Side-chain swaps in a minibinder for a bacterial nitrite reductase subunit

The target is the small subunit of a bacterial assimilatory nitrite reductase (NAD(P)H): MKLKTVGPLETLPDREGYLFRSGAYEIALFRSGESVSALENGCPHAGASLCSGFSDGKIVVCPWHGWEFEIESGKGLSVEGIDAETFRVVVEDGIVKVELPD

The starting design is a 93-residue minibinder: SPSEEELRWEFEKYKAILKYHLQVVRELKAETTDPELRKKLQELEDEIIKILKKLEEVKEITPELIKKLKDYPDYFIKRLEELVEEFEKLKKQ

Predicted starting complex, target first:
Amino acid sequence: MKLKTVGPLETLPDREGYLFRSGAYEIALFRSGESVSALENGCPHAGASLCSGFSDGKIVVCPWHGWEFEIESGKGLSVEGIDAETFRVVVEDGIVKVELPD
Amino acid sequence: SPSEEELRWEFEKYKAILKYHLQVVRELKAETTDPELRKKLQELEDEIIKILKKLEEVKEITPELIKKLKDYPDYFIKRLEELVEEFEKLKKQ
Repeated sequence: MKLKTVGPLETLPDREGYLFRSGAYEIALFRSGESVSALENGCPHAGASLCSGFSDGKIVVCPWHGWEFEIESGKGLSVEGIDAETFRVVVEDGIVKVELPD
Repeated sequence: SPSEEELRWEFEKYKAILKYHLQVVRELKAETTDPELRKKLQELEDEIIKILKKLEEVKEITPELIKKLKDYPDYFIKRLEELVEEFEKLKKQ
């Protein structure tokens, strides 16, 4: 696991998804004020882009079939047991970093 | 009965889903060289655009409107999956 630099916190849109690419990873980042959450961008149902999904900052809606996930935990709200994968995020001195496998 | 906030959440949700389907149709159309498939994709694009324009003009979000909107994602997904299959077959020719 290694921290990958995304960029300054202020460059992330509030209440909208932001796509971060690093190697083979596509990460959907969601900012809520000073906090940032990270989900695997491919929806676990059919692989649609979660960063393009409708969101209120707490829940994201997969834009394909409309499945809903809690952003912070990845918990699936539409079908129990099917959750979005999460990644650890660190914000240090205003810089967002995501922990990804090497 | 759904609250005004619940109706607005559902309305905005379905509108966003349709916008995403529209984006996918446009991307496939841009990659397609076959005239017949391109025509089918254009017709699908026009259907989605027409619905989205009507949704932008909505002044009152009712439960009846939400019931109508619920059917669109599955409808357009089925249409798109058929066209993607056609696209893949043509690439193998």

The site consists largely of target loops, bearing Phe54, Asp56, Pro63, Trp64 and His65, and of strand residues Ile59, Val61, Gly66 and Glu68. The binder's first helix lies across it, with Trp9 and Lys13 near Phe54 and Glu68, and Tyr20 and His21 near Trp64. Ile77 and Leu80, on the binder's third helix, also meet the target's Trp64.

All structures and effects on binding here are computational judgments from a model of the interface, not measurements. Each variant is made from the current lead, initially the starting design, and compared with it. Swaps are always in the binder.

1. With p.Lys13Gly, computed binding goes down sharply. In the lead, Lys13 lies against the target's Phe54 and Val61 and forms a salt bridge with Glu68. Glycine has no side chain for either role, and the variant cannot be placed with confidence, which suggests that this design relies on the lysine.

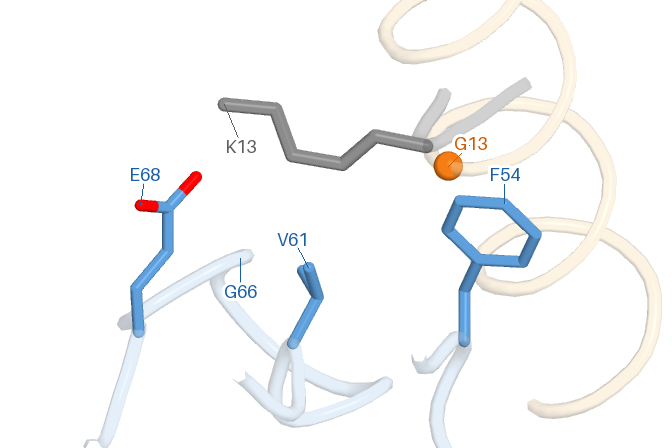
The p.Lys13Gly swap beside target Phe54, Val61 and Glu68, with the old side chain gray, the new residue orange and target residues blue. In every panel, a dashed line is a polar contact in that particular model; the text goes by what most predictions agree on, which may be fewer bonds.

2. The swap p.Lys13Glu ranks far lower, and its position on the target is uncertain. It replaces the positive partner of the target's Glu68 with a negative one, so repulsion may add to the loss of the salt bridge.

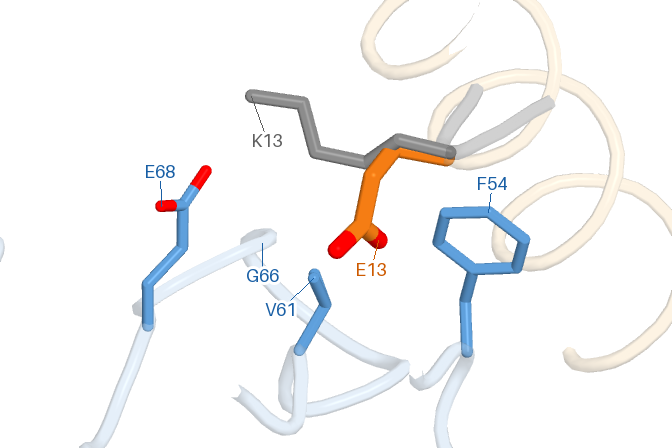
The p.Lys13Glu variant laid onto the lead's pose, near target Phe54, Val61 and Glu68.

3. Predicted binding is essentially unchanged by p.Asp74Glu. Asp74, on the third helix, only grazes the target's His65, and the longer glutamate finds no lasting partner. Binder Lys13 also loses touch with Phe54, at no evident cost. The lead stays.

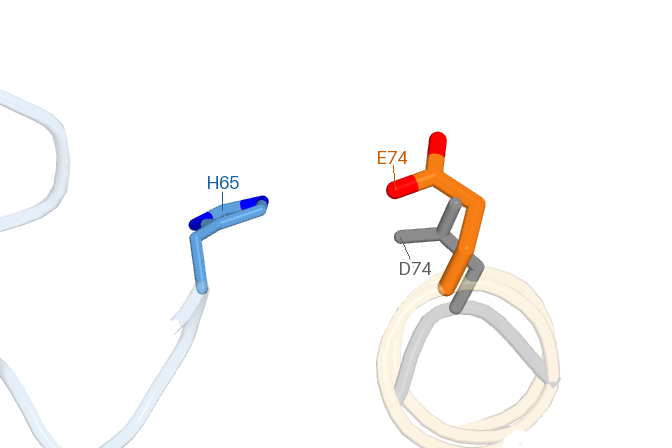
The p.Asp74Glu swap near target His65.

4. The pair p.His21Arg/p.Ile77Val is predicted to impair binding. Arg21 keeps the histidine's contact with the target's Trp64 and its hydrogen bond to that backbone, while Val77 still meets Trp64 and His65. Elsewhere, binder Lys13 and Glu81 gain hydrogen bonds to the Gly66 backbone and His65 respectively, but binder Lys13 and Ala16 lose Phe54. That shift may matter, though neither swap can be blamed alone.

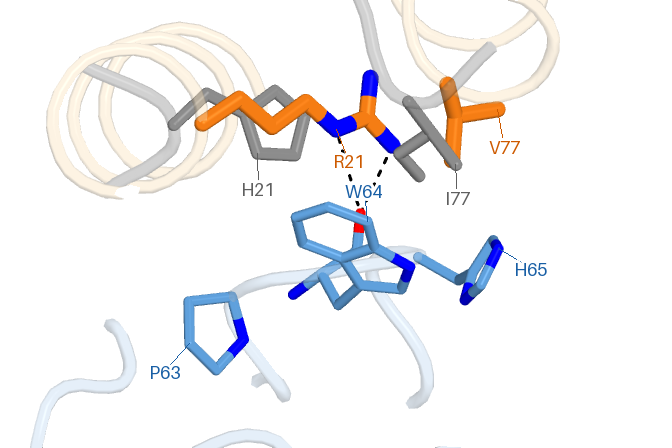
The p.His21Arg/p.Ile77Val swaps around target Pro63, Trp64 and His65.

5. A much lower rank follows p.Lys13Asn, with no reliable placement. Asparagine is short and neutral, so it cannot form the salt bridge to the target's Glu68 and probably covers Phe54 and Val61 less well.

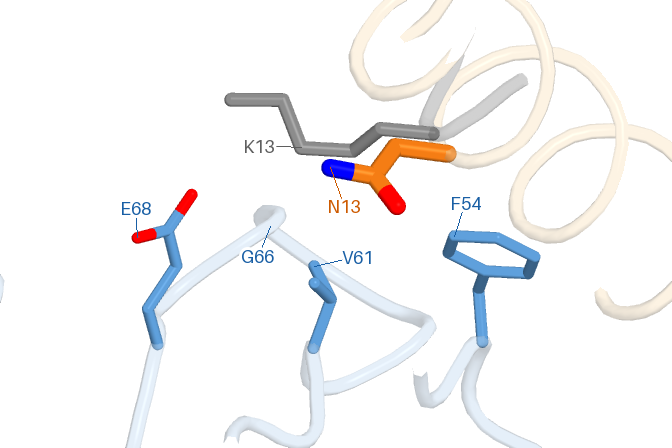
The p.Lys13Asn swap with target Phe54, Val61 and Glu68.

6. For p.Trp9Phe/p.Tyr20Ile, computed binding falls steeply. Trp9 rests on the target's Phe54, Asp56, Ile59 and Val61 and hydrogen-bonds to Glu68. Tyr20 spans Ala48, Ser49, Ser52, Pro63 and Trp64 and bonds to the Ser49 backbone. Both swaps shrink a side chain and remove a hydrogen-bond donor. The resulting complex is too uncertain to show which matters more.

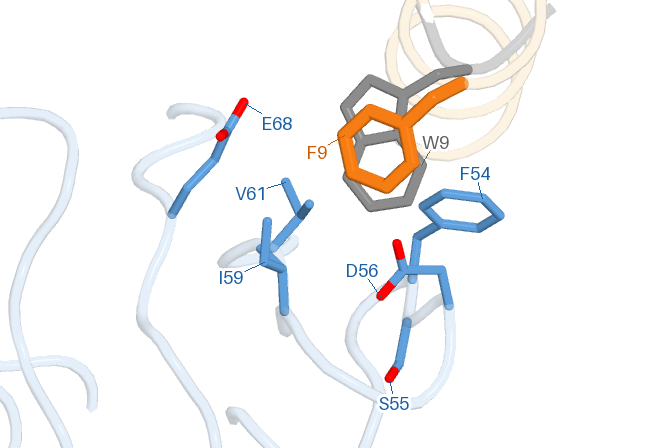
The p.Trp9Phe swap among target Phe54, Asp56, Ile59, Val61 and Glu68.

7. The variant p.Ala16Gln/p.Leu80Asn ranks lower and has no dependable modelled position. Ala16 touches the target's Phe54, and Leu80 its Trp64. Polar amides may be poor substitutes beside these aromatic rings, but the two effects cannot be separated.

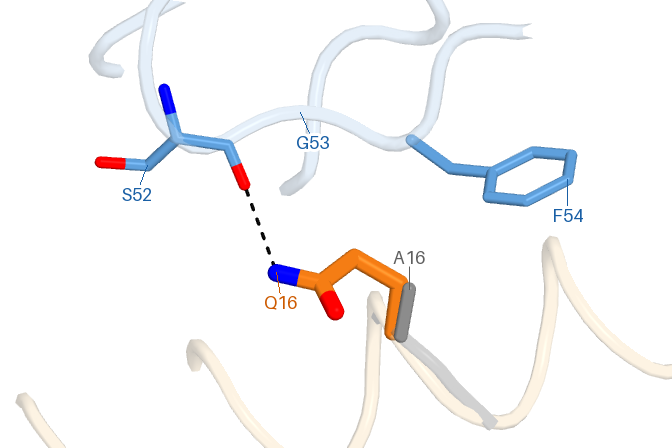
The p.Ala16Gln swap beside target Ser52, Gly53 and Phe54.

8. On its own, p.Tyr20Arg is predicted to impair binding severely, leaving the binder's placement in doubt. A flexible, charged chain presumably cannot reproduce the broad fit of the tyrosine ring against the target's Pro63 and Trp64. The isoleucine of variant 6 also lacks that ring.

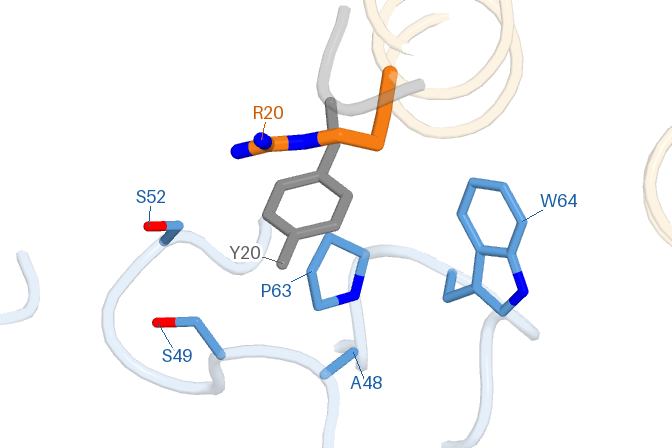
The p.Tyr20Arg swap amid target Ala48, Ser49, Ser52, Pro63 and Trp64.

9. Computed binding goes down with p.Ile77Arg. Arginine still meets the target's Trp64 and His65, and binder Glu81 even gains contact and a hydrogen bond with Trp64. The contacts do not explain the decline, although a charge may be less suited to this spot than a compact nonpolar group.

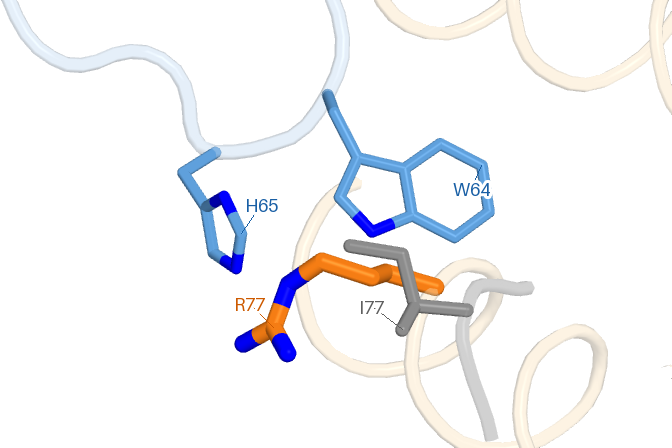
The p.Ile77Arg swap against target Trp64 and His65.

10. The swap p.Ala16His is predicted to improve binding. Alanine reaches only the target's Phe54, whereas histidine lies against Gly53 as well and hydrogen-bonds to the backbone of Ser52 and Phe54. Its flat, polar ring appears to suit a stretch that offers both an aromatic side chain and exposed peptide groups. This variant becomes the current lead.

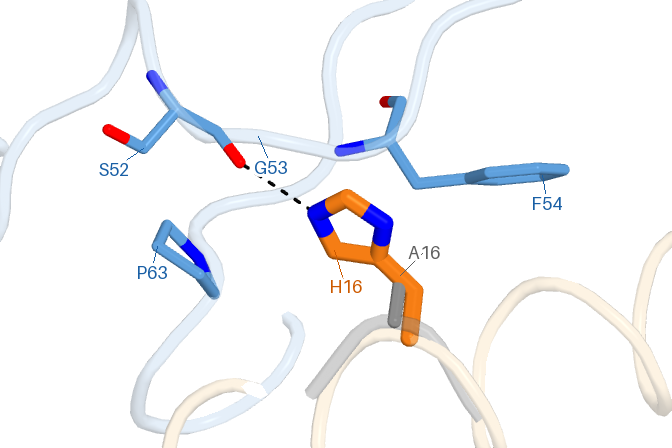
The p.Ala16His swap with target Ser52, Gly53, Phe54 and Pro63.

11. Added to the His16 lead, p.Trp9Phe/p.Ile77Val ranks higher. Phe9 keeps the contacts with the target's Phe54, Asp56, Ile59 and Val61, and Val77 those with Trp64 and His65. Trp9 already lacks its hydrogen bond to Glu68 in this lead, so phenylalanine has none to give up. The contacts explain neither the gain nor which swap provides it. Both swaps appeared earlier in lower-ranking pairs, with other partners and without His16. Both are now carried forward.

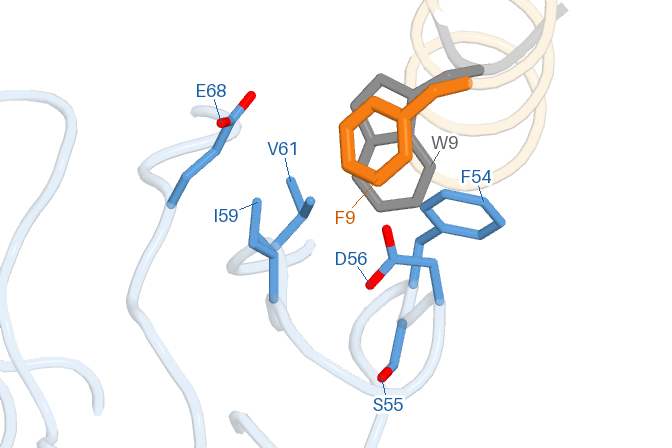
The p.Trp9Phe swap facing target Phe54, Asp56, Ile59, Val61 and Glu68.

12. With p.Lys13Arg, the design ranks far below the current lead. Arginine retains the salt bridge and the contacts with the target's Phe54 and Val61, while also lying against Glu68 and hydrogen-bonding to the Gly66 backbone. The contacts give no reason for the drop; the bulkier group may be hard to accommodate.

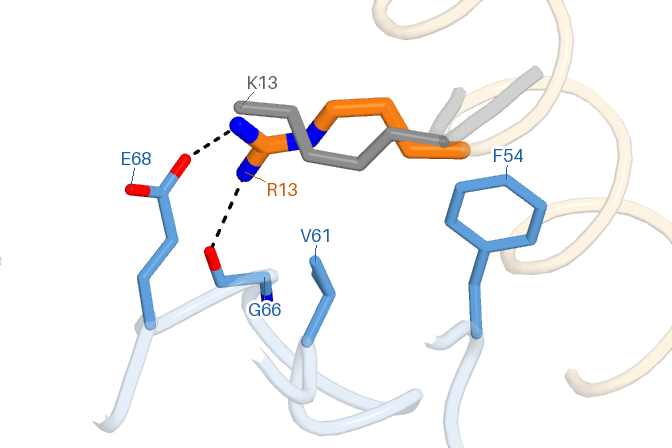
The p.Lys13Arg swap with target Phe54, Val61, Gly66 and Glu68.

13. Repeating p.Lys13Gly, now in the lead carrying Phe9, His16 and Val77, makes computed binding go up. Glycine just brushes the target's Phe54. The salt bridge and Val61 contact disappear, as does the hydrogen bond from binder His16 to the Phe54 backbone, so contacts alone cannot account for the gain. The contrast with variant 1 suggests that the intervening swaps make the lysine dispensable, perhaps by securing the helix in other ways. Gly13 joins the lead.

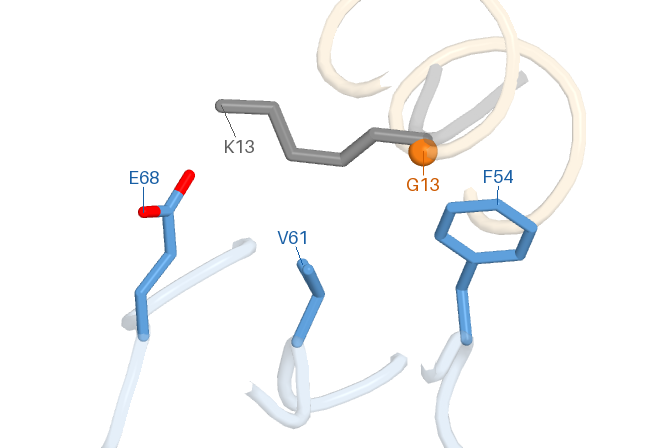
The p.Lys13Gly swap near target Phe54, Val61 and Glu68.

14. A large fall in predicted binding accompanies p.Phe9Lys, and no trustworthy complex emerges. Although lysine could in principle pair with the target's Asp56 or Glu68, it removes the ring that covers Phe54, Ile59 and Val61, which is the likely cost.

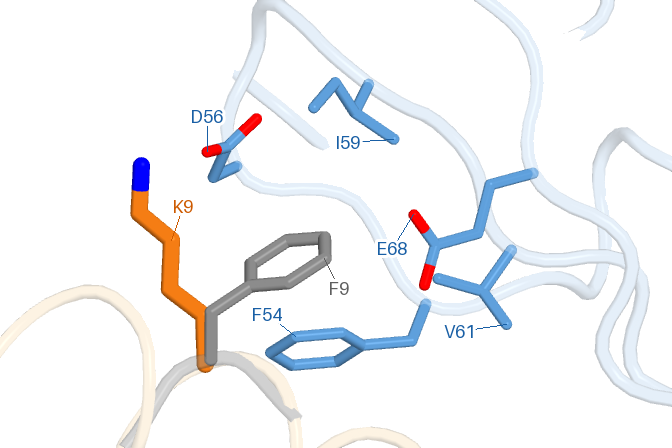
The p.Phe9Lys variant laid onto the lead's pose, by target Phe54, Asp56, Ile59, Val61 and Glu68.

15. The variant p.Phe9Arg ranks much lower. Arginine does form salt bridges with the target's Asp56 and Glu68, but it loses Phe54, Ile59 and Val61. Exposed ion pairs compete with water, and here they seem a poor exchange for buried nonpolar surface.

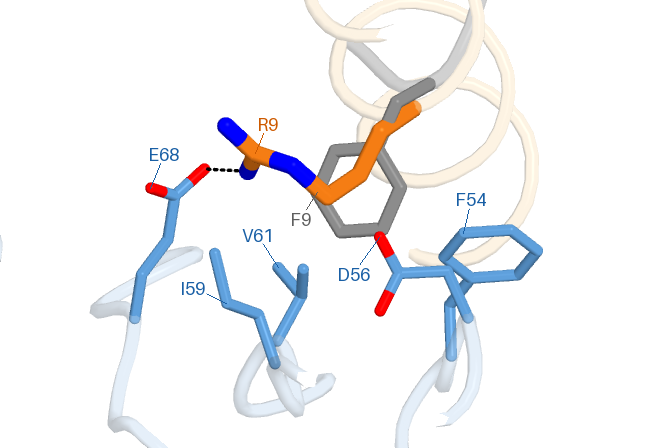
The p.Phe9Arg swap among target Phe54, Asp56, Ile59, Val61 and Glu68.

16. Computed binding holds about level with p.Asp74Asn. Asparagine, like aspartate, only skims the target's His65, so the charge at this edge position appears to matter little. The lead is retained.

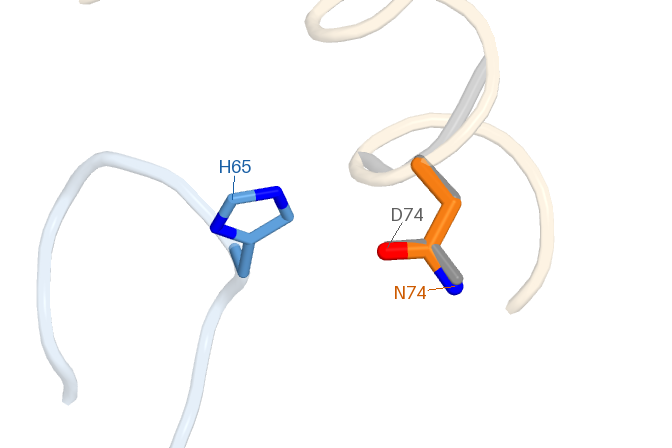
The p.Asp74Asn swap beside target His65.

The best design is variant 13, carrying p.Trp9Phe/p.Lys13Gly/p.Ala16His/p.Ile77Val. It ranks far higher than the start, and its interface is predicted with confidence: SPSEEELRFEFEGYKHILKYHLQVVRELKAETTDPELRKKLQELEDEIIKILKKLEEVKEITPELIKKLKDYPDYFVKRLEELVEEFEKLKKQ

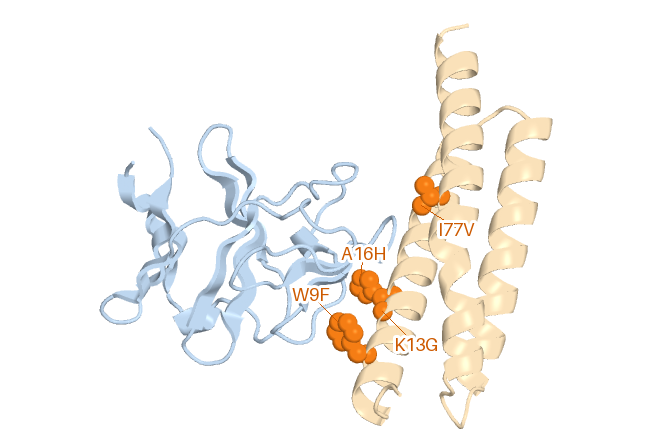
The final complex, with the target pale blue, the binder pale orange and the side chains that differ from the start as orange spheres.

The predictions favor a binder that covers both of the target's nonpolar patches. At the first, binder position 9 is best served by an aromatic ring over target Phe54, Ile59 and Val61, and position 16 by a histidine that lies along Gly53 and Phe54 and bonds to the Ser52 backbone. At the second, they favor keeping Tyr20 against target Pro63 and Trp64, with a compact nonpolar residue such as valine at 77. Binder Ile17, His21, Val24 and Leu80 complete this modelled contact, though none is tested alone, and position 74 accepts aspartate, glutamate or asparagine.

Position 13 depends on its surroundings: lysine is preferred in the starting design, but glycine once Phe9, His16 and Val77 are present. The predictions argue against lysine or arginine at 9, arginine at 13, 20 or 77, and, in the starting design, glutamate or asparagine at 13. Above all, they discourage trading aromatic contact for salt bridges to the target's Asp56 and Glu68.